# Binder design against a DUF6966 domain-containing protein

A methionine projects from a glycine-rich loop of the target, a DUF6966 domain-containing protein from Burkholderiaceae, offering a flexible, hydrophobic side chain to a 94-residue minibinder. All structures and binding effects described here come from calculation, not experiment.

Target sequence: MASVKEICSVLIRMSGLLLFCDLEDWACVLIQFANRVEEGCPVVRAEILRLFGGMGSLNDLVLHKDGHVLNDENEVFDALRERLYELIRDQLTLDSENR

Starting binder: NRLKEVEEQLEEAENNLDIVERKYRRLKKYVEALEAGEPVEPPSPGPGAGDPEKLRKRLEEYKNLIENLKELIKELEKERDELIKEIEEAEKKQ

Computed backbone of the complex, before any changes:
Amino acid sequence: MASVKEICSVLIRMSGLLLFCDLEDWACVLIQFANRVEEGCPVVRAEILRLFGGMGSLNDLVLHKDGHVLNDENEVFDALRERLYELIRDQLTLDSENR
Amino acid sequence: NRLKEVEEQLEEAENNLDIVERKYRRLKKYVEALEAGEPVEPPSPGPGAGDPEKLRKRLEEYKNLIENLKELIKELEKERDELIKEIEEAEKKQ
């Protein structure tokens, strides 16, 4: 429950940064994942992890606005992205060990 | 002091340029292979990742960022060089 709340919080914060940068598609996807995590969907964590792989992934985004890189926003987004990855990996490990 | 501020801004802009250029080149190679009908690795399941039109829009956005960063770096390098020259002239007069 506590880690679910943190995963949802991270997803919502990331979506806000994406909306600010007019990346509405991505923001919508992350909000939908946050809702599914909140609802306890069992496969959602594996689906979130797939967003980190492949061309055009979450790792390929640069936050920018009006032709300029947003330095502070990218720093926050990158930290949130790394935290999301950590939380998802830790959750999957715990689920494997605990039944 | 202004010289330190300019050097920090230059380092930041150069780092941003490196990041955006790497992502631009990676995406550009992928889009060119995809449009040529060459075998490519599956894209991310994320929104628009397999859509050449959306990827081309992102490439154009990153190209504009690169051009703007190069212009900024050029301006900062000029200011840095002017400040260094001023400091050197002041030190010679001591």

The binder has two helices joined by a loop. Its first helix meets that methionine, Met55, along with target Asp60, Val62 and Asn71. Its loop lies against target Gly54 to Ser57 and Trp26, and its second helix reaches target Asp25 and His64. Each round edits the template, meaning the best binder so far.

## Round 1

Lys23 to Ile, Ser44 to Leu and Glu61 to Ser together give a predicted loss. In the template, Lys23 hydrogen-bonds to the target backbone at Asn59 and Leu61, Ser44 pairs backbones with target Met55, and Glu61 hydrogen-bonds to target His64. The variant docks differently, with Ile23 against target Leu19, Ala27 and Ile31. Losing polar anchors may explain the move, though no single edit can be blamed.

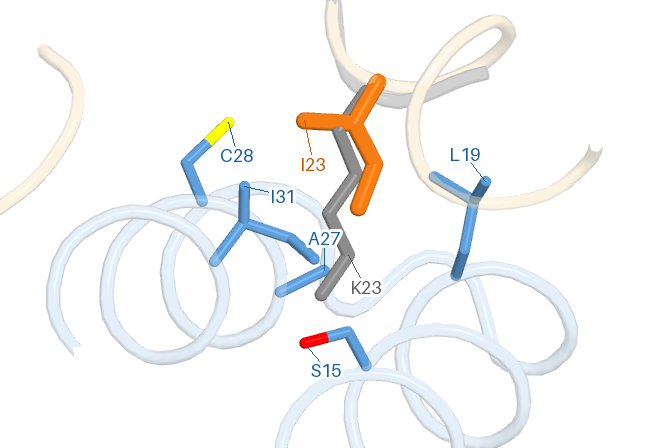
Binder Lys23 to Ile, with the old side chain gray, the new one orange, and target Ser15, Leu19, Ala27, Cys28 and Ile31 blue. Throughout, dashed lines are the polar contacts of just the one model drawn; the description keeps to bonds found in a majority of the models.

## Round 2

Tyr30 to Pro brings a predicted loss. The tyrosine rests against target Met55, whereas the proline finds no lasting partner and the binder sits differently. Proline removes the aromatic surface and probably also disturbs the first helix.

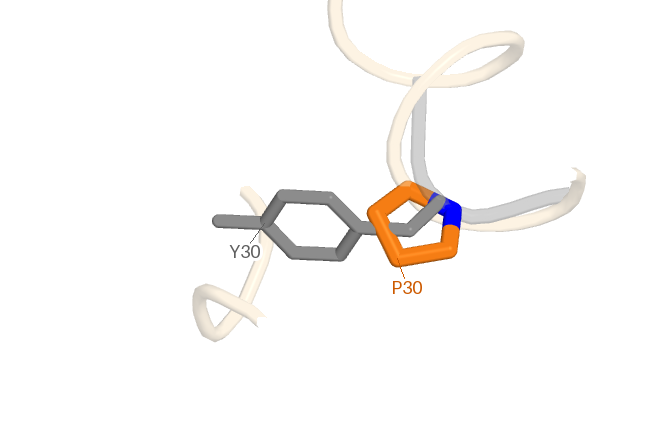
A close view of binder Tyr30 to Pro.

## Round 3

For Glu12 to Ser, Arg26 to Lys and Ala49 to Leu, the result is a predicted loss. Ser12 still hydrogen-bonds to target Asn71 but no longer packs against it, Lys26 keeps the salt bridge to target Asp60, and Leu49 still meets target Gly56. Elsewhere, binder Lys23 and Tyr62 each lose a hydrogen bond to the target backbone, suggesting a subtly poorer fit.

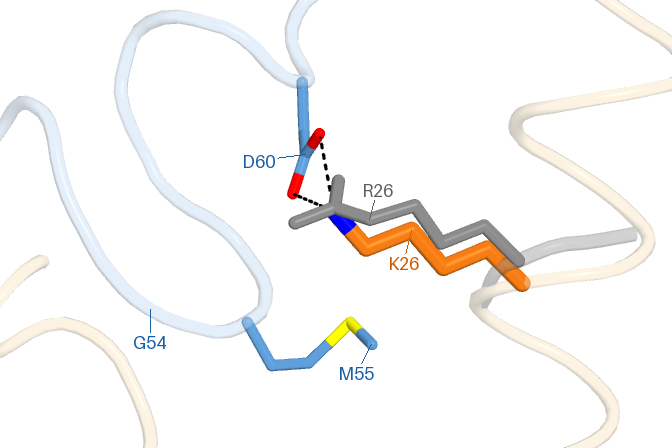
Binder Arg26 to Lys beside target Gly54, Met55 and Asp60.

## Round 4

Arg58 to Gln yields a predicted gain and enters the template. On the second helix, the arginine only grazes target Trp26, Gly56 and Leu61, and the glutamine touches target Asp60 and Leu61 just as lightly. These contacts do not explain the improvement.

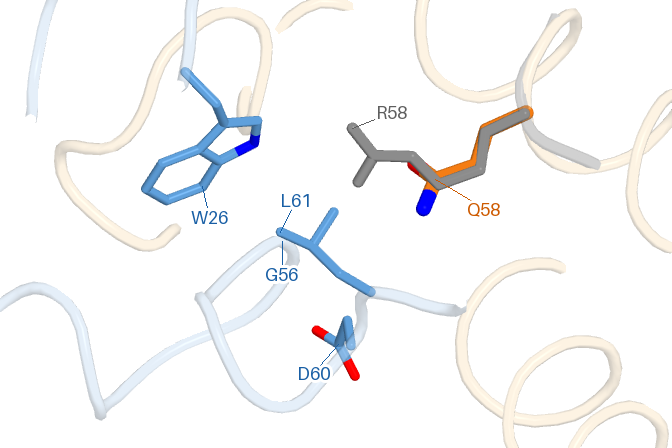
Binder Arg58 to Gln with target Trp26, Gly56, Asp60 and Leu61.

## Round 5

Pairing Lys23 to Gln with Arg26 to Gln causes a large predicted loss. Both template residues meet target Asp60, Arg26 through a salt bridge, and the variant cannot be placed reliably. Glutamine can donate hydrogen bonds but is neutral, so this acidic patch probably needs positive charge from at least one position.

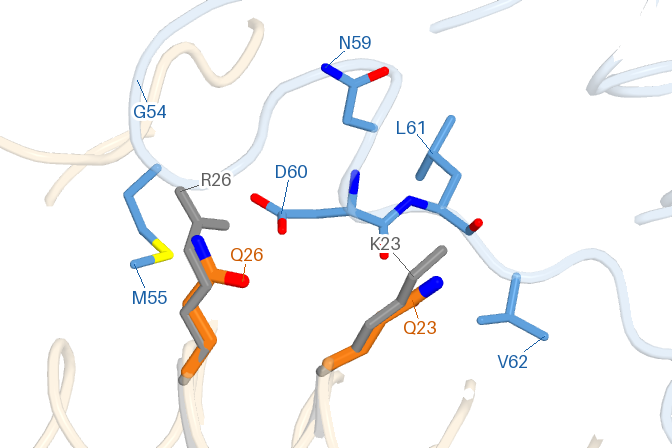
Binder Lys23 to Gln and Arg26 to Gln, with target residues including Met55, Asn59 and Asp60.

## Round 6

Lys23 to Met, Arg26 to His and Pro45 to Tyr produce a large predicted loss. Their former contacts around target Asp60 and Arg50 disappear as the binder relocates. Met23 lies against target Leu19, Ala27 and Ile31, Tyr45 meets target Cys28, and His26 has no stable partner. Removal of the two positive charges is again a plausible cause.

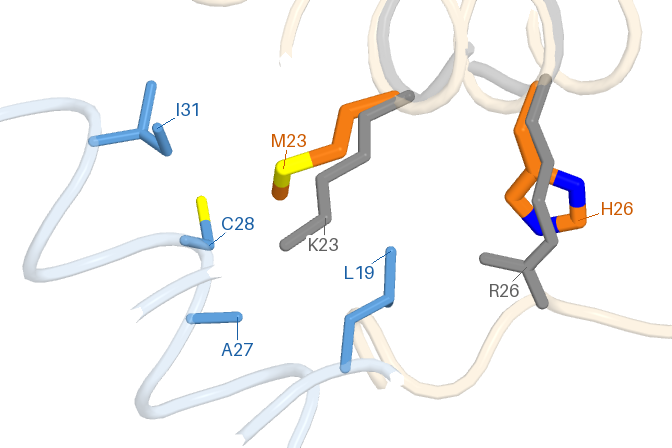
Binder Lys23 to Met and Arg26 to His with target Leu19, Ala27, Cys28 and Ile31.

## Round 7

Glu61 to Arg, made alone, leads to a large predicted loss. The hydrogen bond to target His64 gives way to a salt bridge with target Asp25, and the binder shifts, losing contacts from its Lys23 to target Leu61 and from its Tyr62 to target Val62. The reversed charge appears to draw the binder out of register, at a cost the new salt bridge cannot repay.

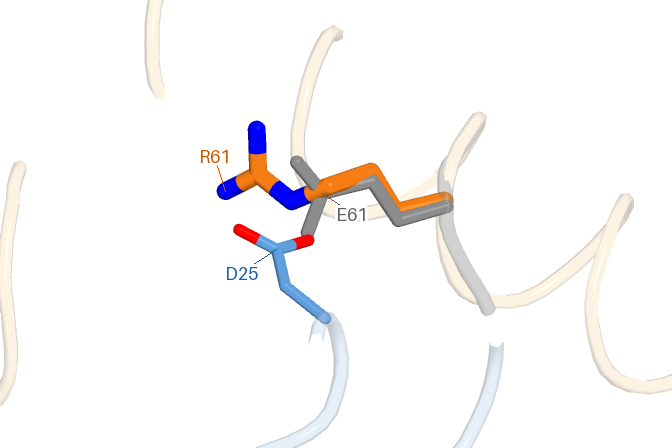
Binder Glu61 to Arg beside target Asp25.

## Round 8

With Val20 to Asp, Leu27 to Val and Glu61 to Arg, the predicted loss is large. The original residues touch target Val62, Met55 and His64, respectively, and no dependable arrangement emerges for the variant. Aspartate should suit a hydrophobic contact poorly, but Arg61 is already damaging alone, so the other edits cannot be judged.

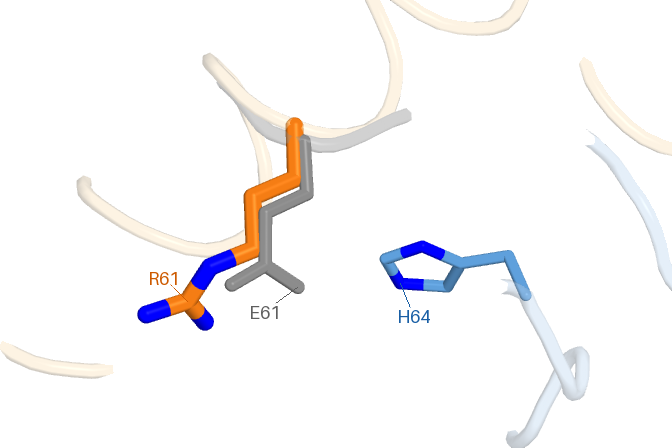
Binder Glu61 to Arg with target His64.

## Round 9

Ser44 to Pro and Tyr62 to Leu incur a large predicted loss. The template pairs the Ser44 backbone with target Met55 and sets Tyr62 against target Val62, while the variant's position is uncertain. Proline lacks an amide hydrogen and restricts the loop, and leucine may fill the ring's space badly; either could be responsible.

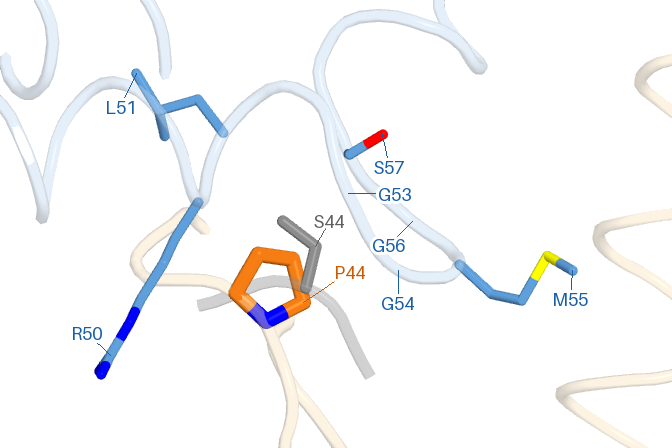
Binder Ser44 to Pro with target Arg50, Leu51 and Gly53 through Ser57.

## Round 10

Pro47 to Phe results in a predicted loss. The proline nestles against Asp25, Trp26 and Val29 on a target helix, but the phenylalanine makes no persistent contact and the binding mode changes. This spot seems to suit a compact ring that also shapes the loop.

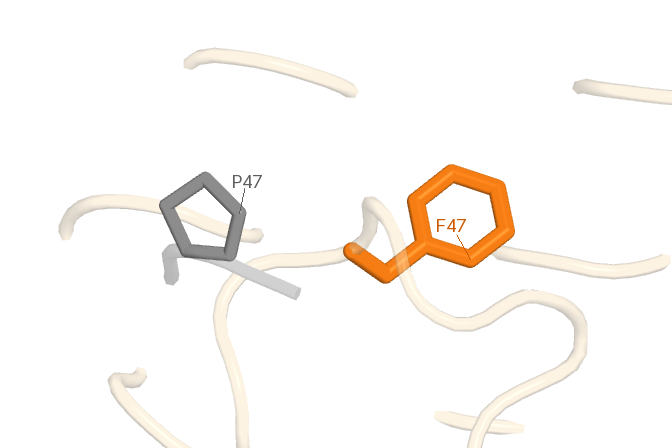
A close view of binder Pro47 to Phe.

## Round 11

Glu12 to Gln and Tyr62 to Phe deliver a predicted gain, and both are carried forward. Gln12 preserves the hydrogen bond and packing with target Asn71. Phe62 stays against target Val62 but gives up the tyrosine's hydrogen bonds to the target backbone at Asp60 and Val62, while binder Ser44 gains contact with target Gly56. The hydroxyl thus looks dispensable, although neither edit can be credited separately.

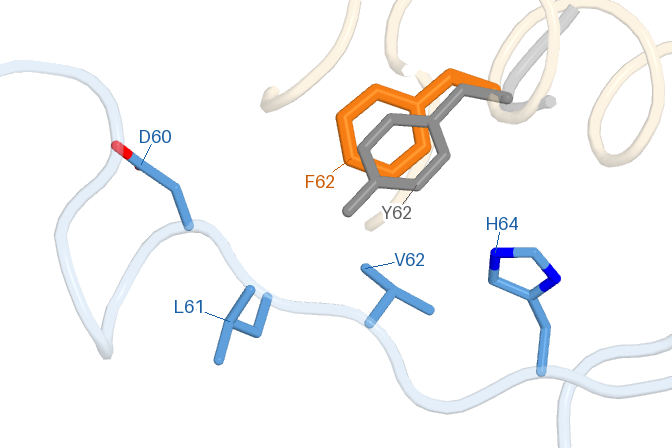
Binder Tyr62 to Phe beside target Asp60, Leu61, Val62 and His64.

## Round 12

Gln12 to Ile, Arg26 to Glu and Leu27 to Phe end in a large predicted loss. Their contacts with target Asn71, Asp60 and Met55 vanish. In the new arrangement, binder Ile12 meets the target's own Ile12 and Arg13, and the other two edited residues have no steady partners. Repulsion between Glu26 and target Asp60 is one likely contributor.

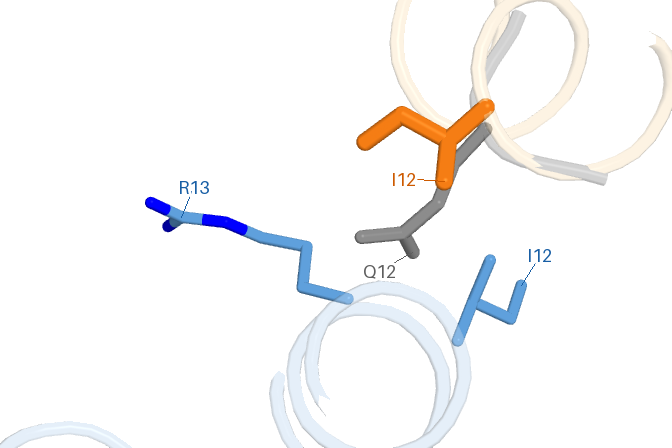
Binder Gln12 to Ile with target Ile12 and Arg13.

## Round 13

Combining Lys23 to Thr, Pro43 to Met and Ser44 to Met gives a large predicted loss. The two loop positions leave the region of target Met55 for target Glu24 and Asp25, and Thr23 lands on target Cys28 and Ile31. Threonine is probably too short to replace the lysine's hydrogen bonds, and Met44 may crowd the close approach between the loops.

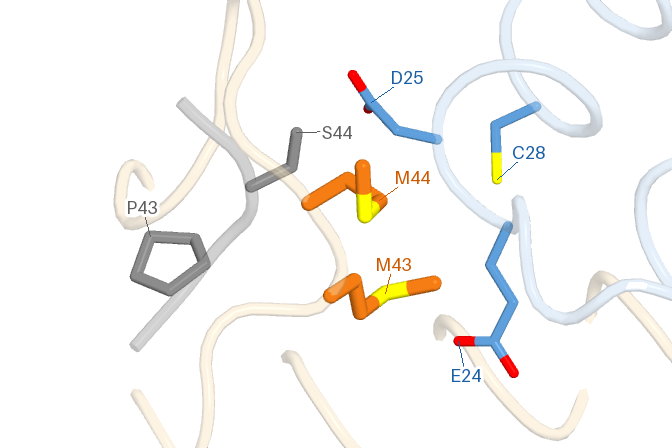
Binder Ser44 to Met and Pro43 to Met with target Glu24, Asp25 and Cys28.

## Round 14

Lys23 to Glu by itself causes a large predicted loss, and no convincing complex is modelled. The lysine donates hydrogen bonds to the target backbone at Asn59 and Leu61, right beside target Asp60. A carboxylate cannot donate those bonds and would be expected to repel the aspartate. Position 23 is here implicated independently of other edits.

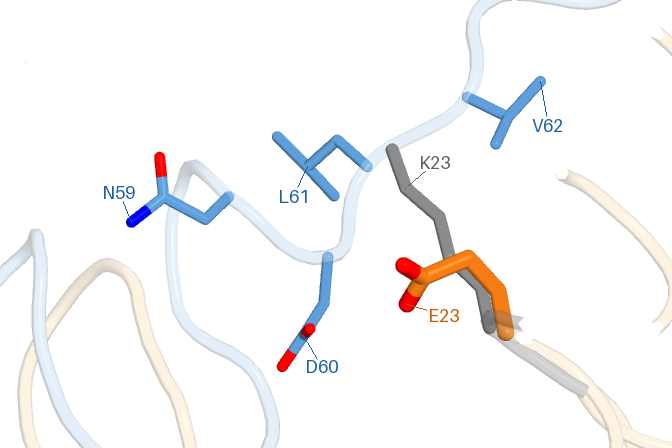
Binder Lys23 to Glu with target Asn59, Asp60, Leu61 and Val62.

## Round 15

From Val20 to Gly and Pro43 to Lys comes a large predicted loss. Val20 leans on target Val62 and Pro43 only brushes target Gly54 and Met55; the variant has no trustworthy placement. Glycine removes a hydrophobic side chain and may weaken the helix, while replacing proline may loosen the loop.

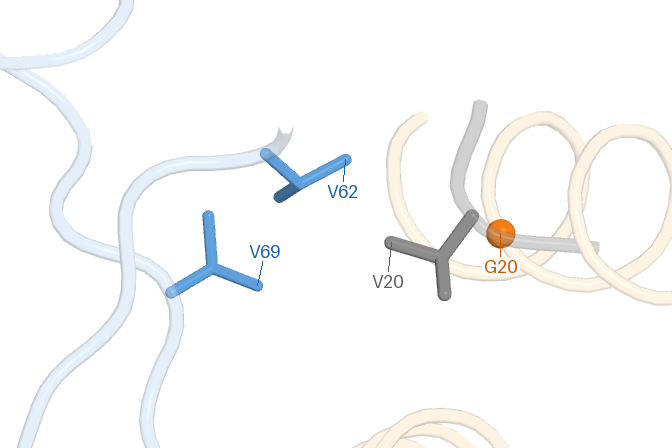
Binder Val20 to Gly with target Val62 and Val69.

## Round 16

Gln12 to Glu, Gly46 to Asp and Lys54 to His bring a large predicted loss, leaving the docking unresolved. Glu12 paired with target Asn71 in earlier templates, so suspicion falls on the other edits. Asp46 adds bulk and charge where glycine skims target Trp26 and Leu51, and a mostly neutral histidine is unlikely to sustain the salt bridge from Lys54 to target Asp25.

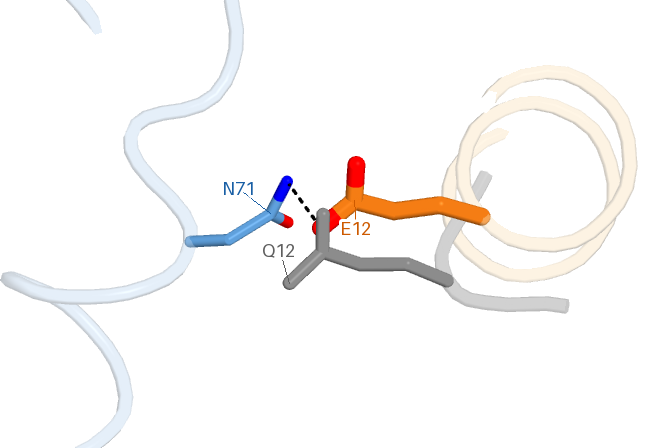
Binder Gln12 to Glu with target Asn71.

## Round 17

Tyr30 to Arg with Lys54 to Gly amounts to a large predicted loss. Arg30 still lies against target Met55, but Gly54 of the binder loses the salt bridge to target Asp25. Although binder Pro45 gains contact with target Leu51, binder Ser44 loses its backbone bond to target Met55 and its packing on the flanking glycines. The edits may therefore act partly by unsettling the binder loop.

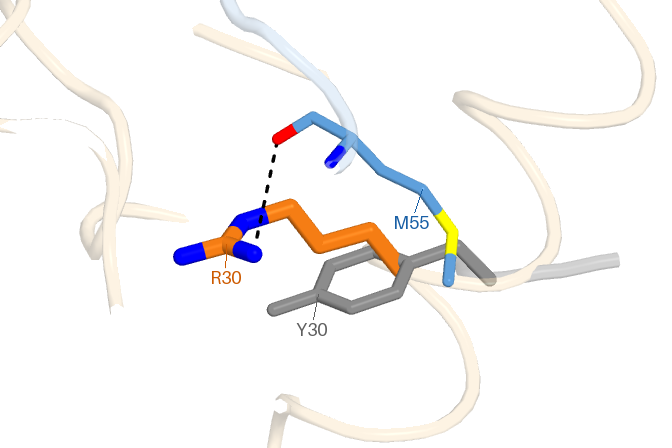
Binder Tyr30 to Arg beside target Met55.

## Round 18

Lys4 to Glu, Leu27 to Ser and Pro45 to Gly produce a predicted gain, and all three join the template. Position 4 has no steady target contact before or after, and Ser27 retains little of the leucine's contact with target Met55. Gly45 replaces packing on target Arg50 with a hydrogen bond between their backbones. Binder Ser44 adds hydrogen bonds to the target backbone at Met55 and Gly56, while ceasing to pack on the latter, and binder Leu55 now meets target Met55. A more flexible loop may settle closer, but the edits were not tested separately.

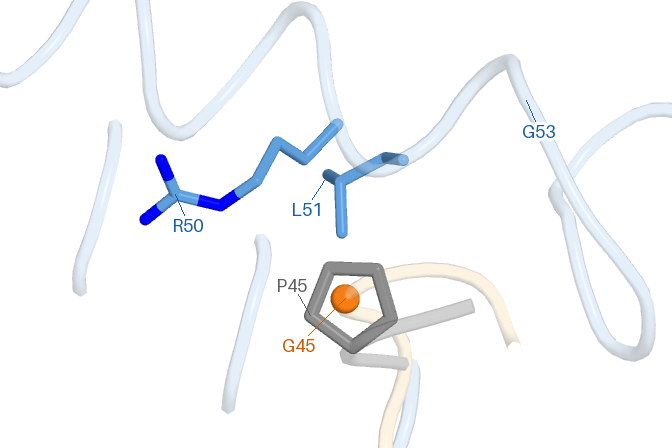
Binder Pro45 to Gly with target Arg50, Leu51 and Gly53.

## The resulting design

The best design is that of round 18, a large predicted gain over the start with a confidently modelled interface. It carries Lys4 to Glu, Glu12 to Gln, Leu27 to Ser, Pro45 to Gly, Arg58 to Gln and Tyr62 to Phe.

Final binder: NRLEEVEEQLEQAENNLDIVERKYRRSKKYVEALEAGEPVEPPSGGPGAGDPEKLRKQLEEFKNLIENLKELIKELEKERDELIKEIEEAEKKQ

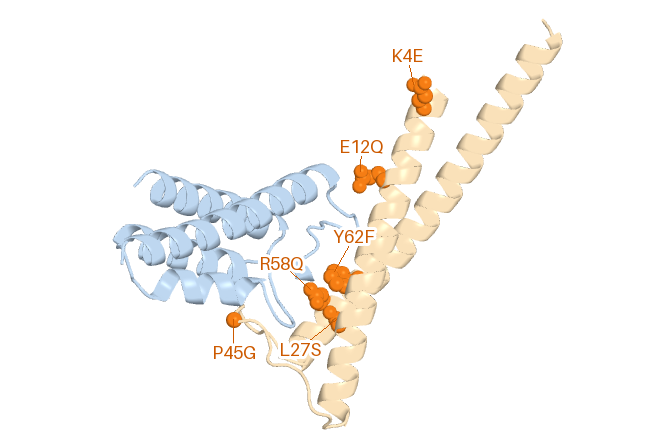
The whole final complex, with the target pale blue, the binder pale orange and side chains that differ from the start as orange spheres.

## What the target asks of a binder

The predictions favor positive side chains at binder positions 23 and 26, with lysine reaching the target backbone at Asn59 and Leu61 and arginine pairing with target Asp60. On the second helix they favor Glu61 facing target His64 and Lys54 facing target Asp25. Single edits support the roles of positions 23 and 61, whereas the evidence for 26 and 54 comes from combinations. Glutamine is preferred to arginine at 58, and in the final model it hydrogen-bonds to the backbone of target Asp60.

Nonpolar contacts surround these polar anchors. Binder Tyr30, Leu55 and the long side chain of Arg26 cover target Met55, and leucine is not required at 27. Binder Val20 and Phe62 cover target Val62, with no apparent need for a hydroxyl on the ring. Farther along, binder Gln12 meets target Asn71, and the unedited Asn16, Leu65 and Asn68 engage the target between His64 and Asn71.

In the binder loop, the predictions favor small residues that let the backbones meet, as Ser44 and Gly45 do, and a compact Pro47 against target Trp26. They disfavor charge reversal at 23 or 61, proline at 30 and phenylalanine at 47. Less certainly, because these edits came with others, they also disfavor bulk or proline at 44, loss of the valine at 20, and loss of positive charge at 26 or 54.